# Nanobody designs against a Rhodocytophaga TolC family protein

Target, a TolC family protein from Rhodocytophaga (possibly a single domain): MPPSLKSFINSCLFLCLFIVQACTSDVEETQVLEAAQAYARQNSDIAVNIQAESILEDYARVKVTPKNPGEADEALMYLKKVKGRWEGISLGTGFSPEDYEKLGIPEKIR

Starting nanobody, numbered sequentially rather than by an antibody scheme: QVQLVESGGGSVQAGGSLRLSCAASGYTFGIRAMGWFRQAPGKEREGVAALNSSGGPIYYADSVKGRFTVSLDNAKNTVYLQMNSLKPEDTALYYCAAGKRKGLVRLRASDMDYWGQGTQVTVSA

Co-folded model of the target and the binder:
Amino acid sequence: MPPSLKSFINSCLFLCLFIVQACTSDVEETQVLEAAQAYARQNSDIAVNIQAESILEDYARVKVTPKNPGEADEALMYLKKVKGRWEGISLGTGFSPEDYEKLGIPEKIR
Amino acid sequence: QVQLVESGGGSVQAGGSLRLSCAASGYTFGIRAMGWFRQAPGKEREGVAALNSSGGPIYYADSVKGRFTVSLDNAKNTVYLQMNSLKPEDTALYYCAAGKRKGLVRLRASDMDYWGQGTQVTVSA
């Protein structure tokens, strides 16, 4: 196999891996937002907007804001990936160090 | 059907600490949230801090974040409010409340089903 063809094939493989990795990141964020919407629906009596802020390993943090300004305070929601599925674990306007420890939330995503 | 008994109120100088306790007794099946409200003279009752029994949603009013911590002992059906770095503005009658509904994105008195009689907290300059 000529060196130029081998280099081209390696570049294509690397590009394809990058594209696949970007697609899985978009899919994972979509899964986090879907789980966040479900959790908010179960744990909120108002309409909210949800914005992904951070995904770190098996944990995620999203921002939750009221669709109608002034109806509620802005809040954070934490989610955990359990057996391949994202689930909300807490929603709050503030978290103490004790709350973070009980929920097992890593410091880098706090 | 459900009785809420507060304790731990009192007088303290600014910068001090107090810990309020609220024990729930009676038919506590279906209680989903417990927390604290307060009412200062001439003001409306306001939500202070609350949490769901599932360990999920937690609420703190902006004025108490970083100073107050709410916690729940499910085995004792008791909610606590640890109040640190107290200010004269924290002076109020503090009420324990419990509700059958989850929804803690905002903490409204109208969402609570059971109330204690209140315990006075007075913070002097």
């Amino acid at each position: 196999m000529p060196p130029s063809l081998k280099s081209f094939i390696n570049s294509c493989l690397f590009l394809c891996l990058f594209i696949v990795q970007a697609c899985t990141s978009d899919v994972e964020e979509t899964q986090v937002l879907e789980a966040a919407q479900a959790y908010a629906r179960q744990n909120s009596d108002i309409a909210v907007n949800i914005q992904a802020e951070s995904i770190l390993e098996d944990y995620a943090r999203v921002k939750v804001t009221p669709k109608n300004p002034g109806e509620a305070d802005e809040a954070l929601m934490y989610l955990k990936k359990v057996k391949g599925r994202w689930e909300g674990i807490s929603l709050g306007t503030g978290f103490s160090p004790e709350d973070y420890e009980k929920l097992g939330i890593p410091e880098k995503i706090r | 059907q459900v009785q809420l008994v507060e304790s731990g109120g009192g007088s303290v100088q600014a910068g001090g600490s107090l810990r309020l306790s609220c024990a729930a007794s009676g038919y506590t099946f279906g209680i989903r949230a417990m927390g604290w409200f307060r009412q200062a003279p001439g003001k409306e009752r306001e939500g202070v801090a609350a949490l769901n029994s599932s360990g999920g949603p937690i609420y703190y009013a902006d004025s108490v974040k970083g100073r107050f911590t709410v916690s729940l002992d499910n085995a004792k059906n008791t909610v606590y409010l640890q109040m640190n770095s107290l200010k004269p503005e924290d002076t109020a009658l503090y009420y324990c409340a419990a509700g059958k509904r989850k929804g803690l994105v905002r903490l409204r008195a109208s969402d609570m089903d059971y109330w204690g009689q209140g315990t006075q907290v007075t913070v002097s300059a």

All structures and binding outcomes here came from prediction, and none was measured.

Design 1. G56R+I58S changed two CDR2 residues in the starting nanobody, which was the first template (the best design so far). It had no reliable placement on the target, so neither residue had known contacts. The variant was predicted to bind less tightly than the template. It could not be placed reliably either, leaving no contacts to explain the difference.

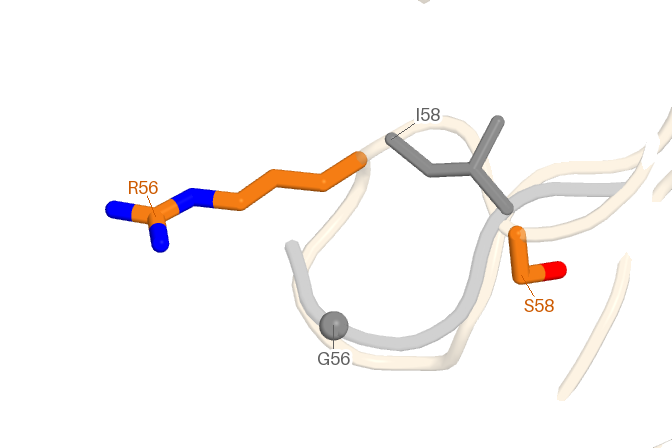
G56R+I58S with the old binder overlaid on the new pose, old side chains gray and new ones orange; target residues, blue in the close-ups, are too distant to appear here. Each close-up shows one of several predicted models, with close polar atoms joined by dashes; a bond that most other predictions lack is treated as absent in the text.

Design 2. P57K+Y59H changed the neighboring CDR2 positions, also without known contacts. In the prediction, the pair underperformed the template. The binding mode remained uncertain, and the two mutations could not be judged separately.

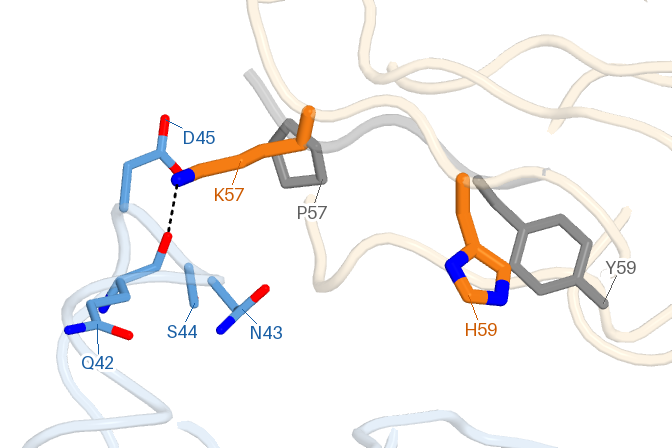
P57K+Y59H near target Q42, N43, S44 and D45, with the old binder overlaid on the new pose.

Design 3. P57I replaced the CDR2 proline alone, again with no contacts to go on. Predicted affinity increased greatly, and this became the template. A defined pose appeared, with I57 against target Y39 and N43, and the backbone of binder G56 and I58 hydrogen-bonded to that of target L91 and, for I58, T93. Proline restricts the backbone, so removing it probably let CDR2 lie along the target strand, while isoleucine added a nonpolar side chain suited to an extended conformation.

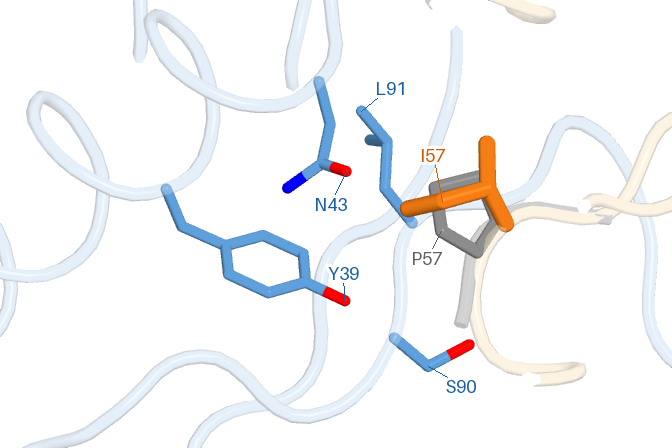
P57I with target Y39, N43, S90 and L91.

Design 4. G56P+I58M altered both flanking residues. Binder G56 had made backbone hydrogen bonds to target S90 and L91, while I58 had bonded to target L91 and T93 and rested against F95 and D99. The predicted effect on binding was a large reduction. These contacts all persisted, P56 reached target L103, and binder R106 gained a hydrogen bond to the target G70 backbone. The contacts did not explain the loss, though proline strain or methionine flexibility may have contributed.

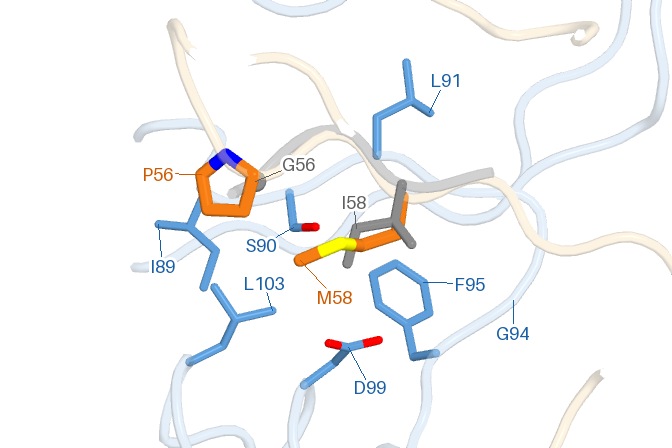
G56P+I58M with target S90, L91, F95, D99 and L103.

Design 5. G56V put a side chain on the glycine whose backbone held target S90 and L91. Modelled target engagement improved, and the mutation was carried forward. V56 kept those bonds and added packing against target L103. Proline had also reached L103, so the likely advantage of valine was combining nonpolar contact with a preference for strand geometry.

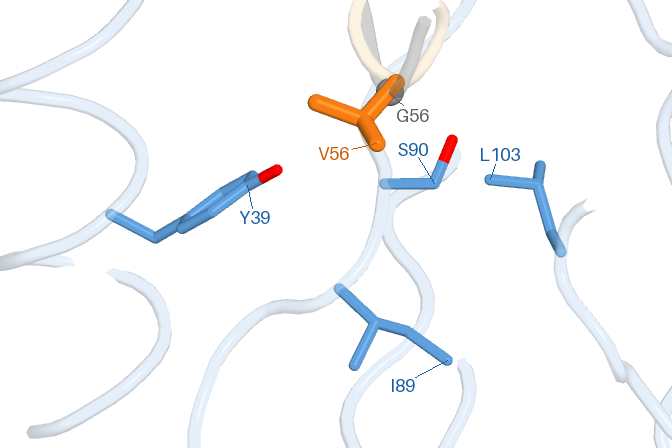
G56V with target Y39, I89, S90 and L103.

Design 6. I57M+Y59N replaced the isoleucine lying against target Y39 and N43, and the CDR2 tyrosine that hydrogen-bonded to target D73 and leaned on T93. Binding dropped sharply in the model. No dependable pose remained. Methionine is floppier than isoleucine and asparagine much shorter than tyrosine, and either change could have loosened CDR2.

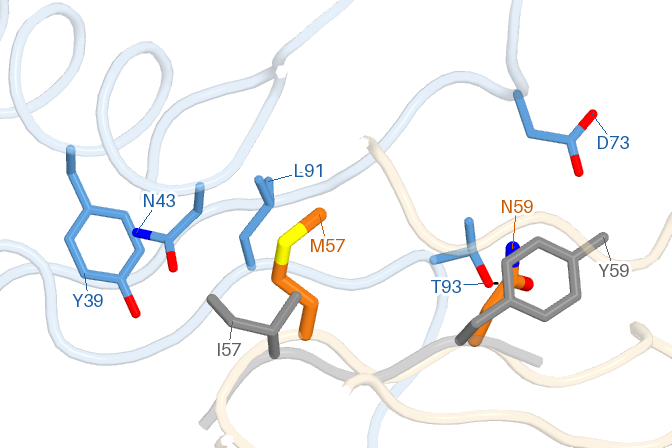
I57M+Y59N with target Y39, N43, D73, L91 and T93.

Design 7. I57E placed an acid where isoleucine had contacted target Y39 and N43. This variant was expected to bind less tightly than the template. E57 kept N43 but lost Y39, suggesting that a charged side chain suited the aromatic ring poorly. Binder V105 gained contacts with target A72 and D73, and binder D111 no longer sat near the like-charged target D45, but these changes evidently did not compensate.

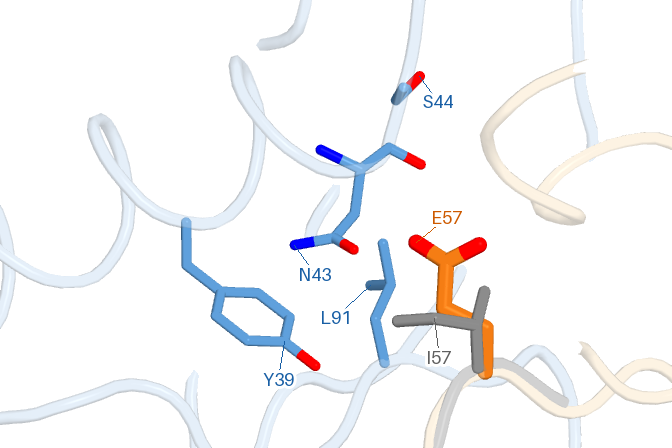
I57E with target Y39, N43, S44 and L91.

Design 8. I58F+V105L enlarged two nonpolar residues. I58 had bonded to the target backbone at L91 and T93 and rested on F95 and D99, while V105, in CDR3, had touched target S44 and L91. The pair outperformed the template in the prediction and replaced it. F58 kept the isoleucine's contacts, and L105 lay against target I46 and L91 with a backbone hydrogen bond to D73. Binder I57 now reached target L91, T69 hydrogen-bonded to target S96, and K102 to the target R41 backbone, while binder D111 was clear of target D45. Fuller nonpolar packing probably helped, although neither mutation could be credited alone.

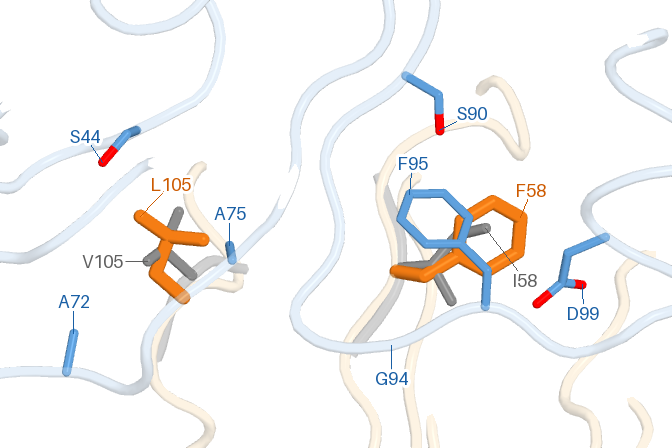
I58F+V105L with target S44, A72, F95 and D99.

Design 9. I57Y introduced an aromatic ring where isoleucine had fitted among target Y39, N43 and L91. Computed affinity decreased greatly. Y57 retained only L91, so the ring was probably too bulky for the space beside the helix carrying Y39 and N43.

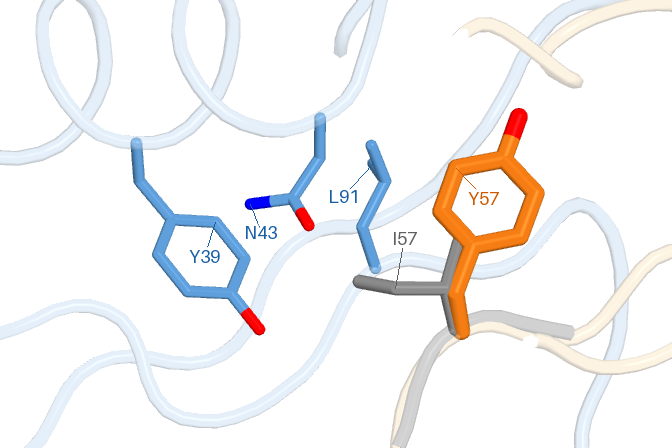
I57Y with target Y39, N43 and L91.

Design 10. Y59W+R106K changed the tyrosine contacting target D73 and T93, and a CDR3 arginine that formed a salt bridge with target E71 and lay against A72. The modelled effect on binding was a reduction. W59 preserved both tyrosine contacts, but K106 kept only A72, and binder R101 lost its salt bridge to target D45. Weaker charge pairing was a plausible cause, though a cost from tryptophan could not be excluded.

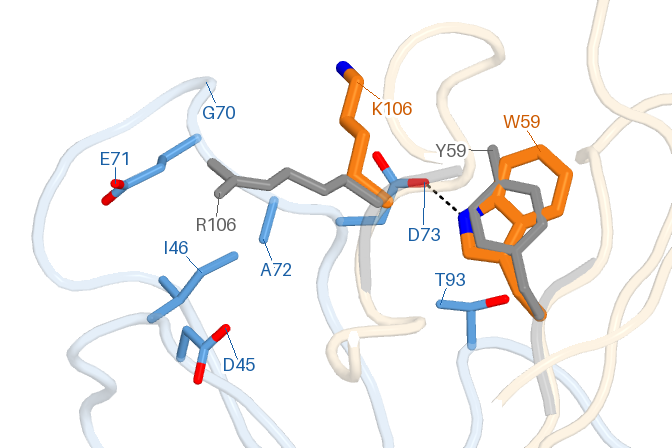
Y59W+R106K with target D45, E71, A72, D73 and T93.

Design 11. Y59F+L105F removed the hydroxyl from the tyrosine bonded to target D73, and enlarged the leucine seated on target I46 and L91. Predicted target engagement was much reduced. The nanobody could no longer be placed with confidence. Phenylalanine cannot make the tyrosine's side-chain hydrogen bond and may have crowded the leucine site, but the two effects were not separable.

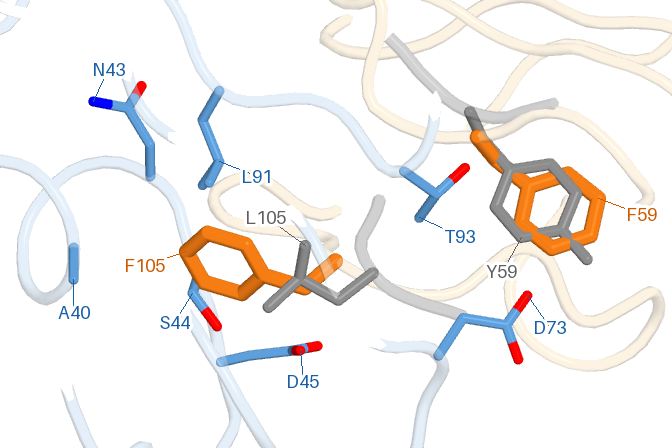
Y59F+L105F overlaid on the template's pose, with target S44, D73, L91 and T93.

Design 12. L105R put a positive charge in place of the leucine that packed against target I46 and L91 and bonded to the D73 backbone. In the model, binding fell steeply. No reliable pose was found, probably because a long, charged side chain was ill suited to this nonpolar patch.

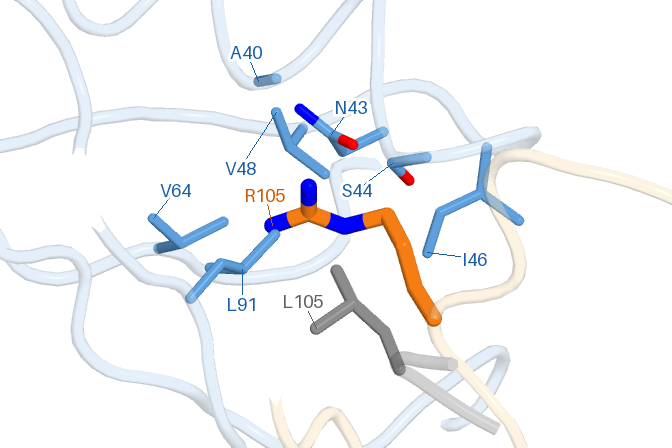
L105R overlaid on the template's pose, with target I46, V48, V64 and L91.

Design 13. L105E put a negative charge at the same site on target I46 and L91. The variant was predicted to bind far less tightly than the template. Its placement was also uncertain. Since both charges had fared badly, the likely problem was burying charge of either sign among hydrophobic residues.

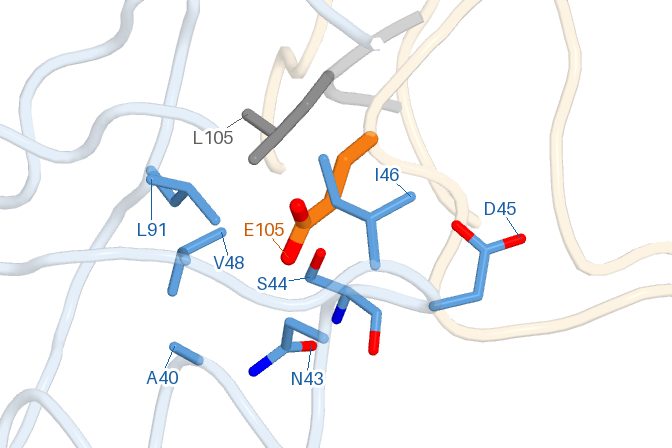
L105E overlaid on the template's pose, with target D45, I46, V48 and L91.

Design 14. V56N+I57P replaced the valine contacting target S90, L91 and L103, and the isoleucine contacting target Y39, N43 and L91. The pair underperformed the template by a wide predicted margin. Both new residues only grazed the target, and binder F58 lost its backbone bond to target L91 and its packing with F95 and D99. New contacts from binder K65, R106 and R108 did not make up for this. CDR2 appeared to have peeled off the strand, consistent with the earlier effect of removing this proline.

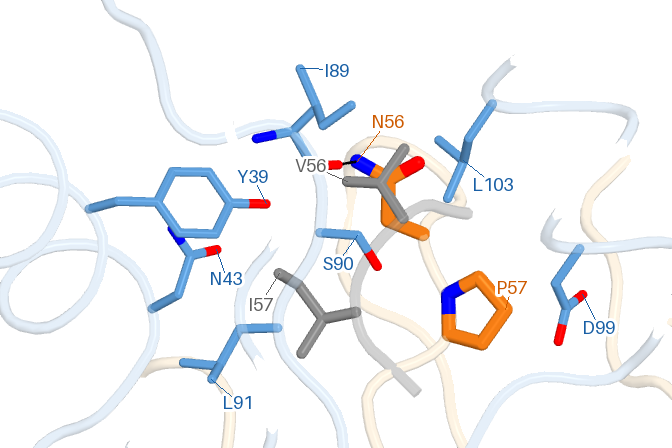
V56N+I57P with target Y39, N43, S90, L91 and L103.

Design 15. V56N+L105V changed the valine beside target L103 and shortened the leucine on target I46 and L91. Predicted affinity decreased. N56 kept the backbone bonds and hydrogen-bonded to target Y39 and the I89 backbone, but lost L103. V105 kept target I46 and D73 while exchanging L91 for A72. The new polar bonds apparently did not repay the nonpolar packing lost across the two sites. Asparagine was compatible with strand pairing here, which pointed to proline as the main disruption in design 14.

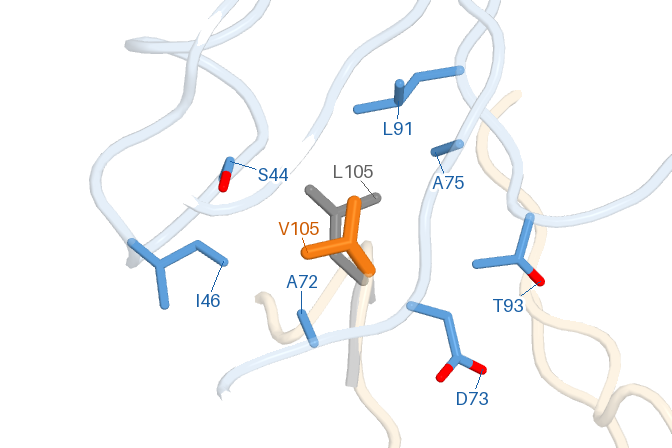
L105V, from V56N+L105V, with target I46, A72, D73 and L91.

Design 16. L105D substituted a short acid for the leucine on target I46 and L91. The computed effect on binding was a large reduction. The model gave no trustworthy pose. Aspartate probably combined poor filling of the site with the cost of burying a charge.

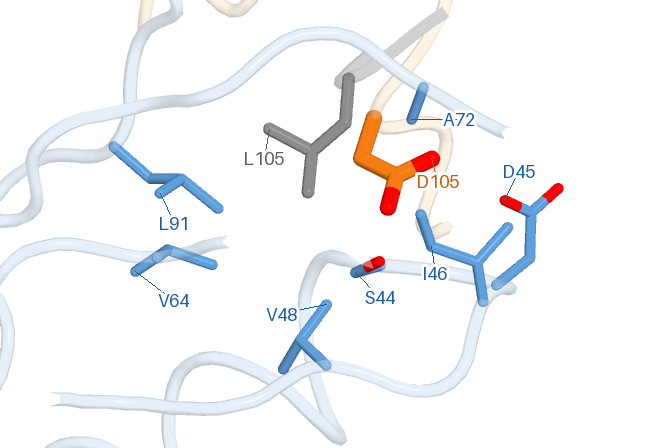
L105D overlaid on the template's pose, with target D45, I46, V48 and L91.

Design 17. I57G+R101I removed the side chain contacting target Y39, N43 and L91, and replaced the CDR3 arginine paired with target D45. Modelled target engagement was reduced. G57 only brushed L91, I101 made scant contact with D45, and binder V56 lost its backbone bond to L91. The backbones of binder K102 and G103 picked up hydrogen bonds to D45. Lost packing, a looser CDR2 and the missing salt bridge could each have contributed.

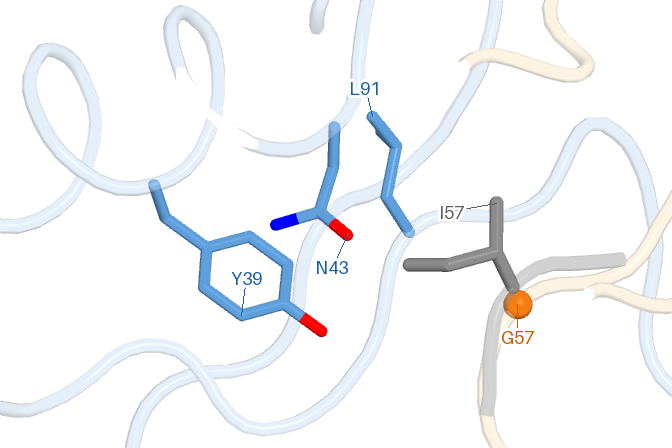
I57G, from I57G+R101I, with target Y39, N43 and L91.

Design 18. I57P+F58W replaced the isoleucine among target Y39, N43 and L91, and the phenylalanine resting on target F95 and D99. Binding dropped heavily in the prediction. No well-defined pose survived. Proline at 57 had accompanied weak predictions before and was the likelier cause, so this design said little about tryptophan.

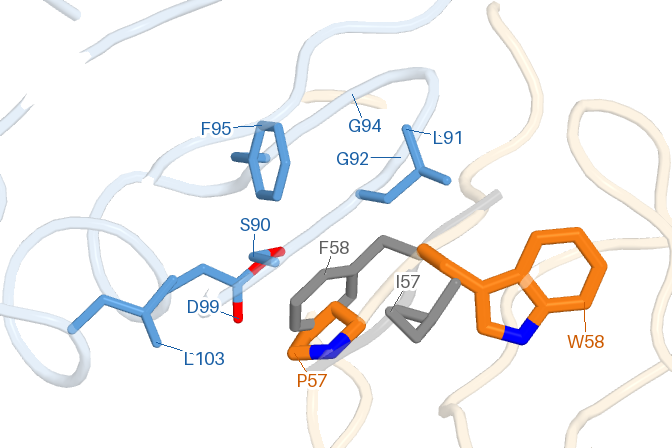
I57P+F58W with target S90, L91, F95 and D99.

Design 19. F58M exchanged the ring lying against target F95 and D99 for a flexible chain. The variant was predicted to bind less tightly than the template. M58 touched the same residues and kept the backbone bonds to target L91 and T93, so contacts alone did not explain the result. A rigid aromatic ring may simply have fitted better against F95.

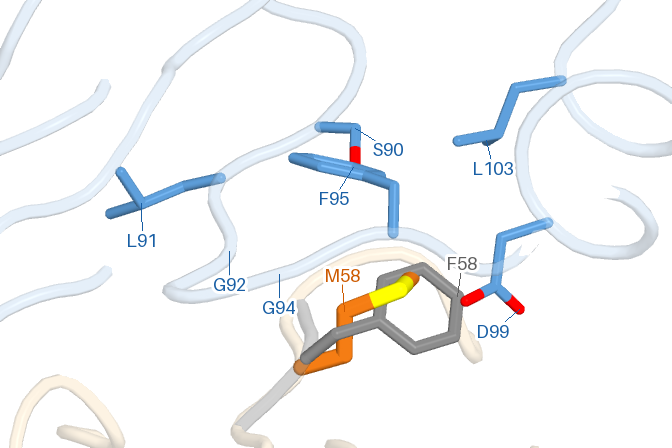
F58M with target L91, F95, D99 and L103.

The best overall was design 8, carrying G56V+P57I+I58F+V105L. It had a confidently modelled interface and far better predicted binding than the starting nanobody.

Final sequence: QVQLVESGGGSVQAGGSLRLSCAASGYTFGIRAMGWFRQAPGKEREGVAALNSSGVIFYYADSVKGRFTVSLDNAKNTVYLQMNSLKPEDTALYYCAAGKRKGLLRLRASDMDYWGQGTQVTVSA

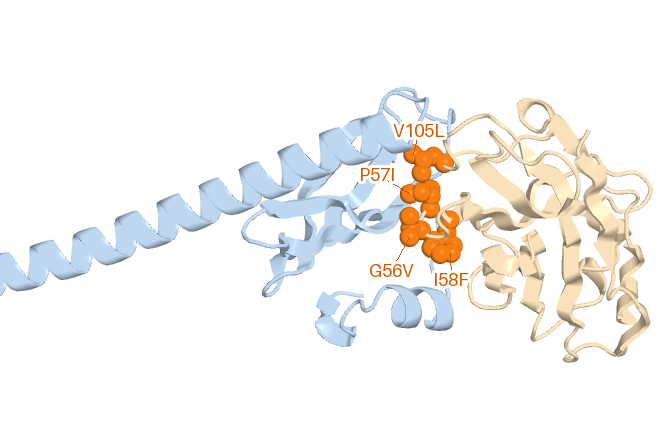
The final complex, with the target pale blue, the binder pale orange and side chains that differ from the start as orange spheres.

Overall, the predictions favored a binder whose CDR2 backbone paired with the target strand and loop from S90 to T93. The preferred side chains were valine at 56 against target L103, compact and nonpolar isoleucine at 57 among target Y39, N43 and L91, and phenylalanine at 58 against target F95. Binder Y59 supplied a hydrogen bond to target D73, although it was never mutated alone. In CDR3, the models favored a medium-sized aliphatic residue, leucine, at 105 on target I46 and L91, flanked by arginines at 101 and 106 that paired with target D45 and E71. Framework residues Y60, K65 and T69 added hydrogen bonds to target T93, S96 and D99.

The clearest things to avoid, according to the predictions, were proline, tyrosine or glutamate at binder position 57 and either charge at 105. Methionine at 58 was also disfavored, as were the paired mutations that removed the CDR3 salt bridges or traded nonpolar packing for extra hydrogen bonds.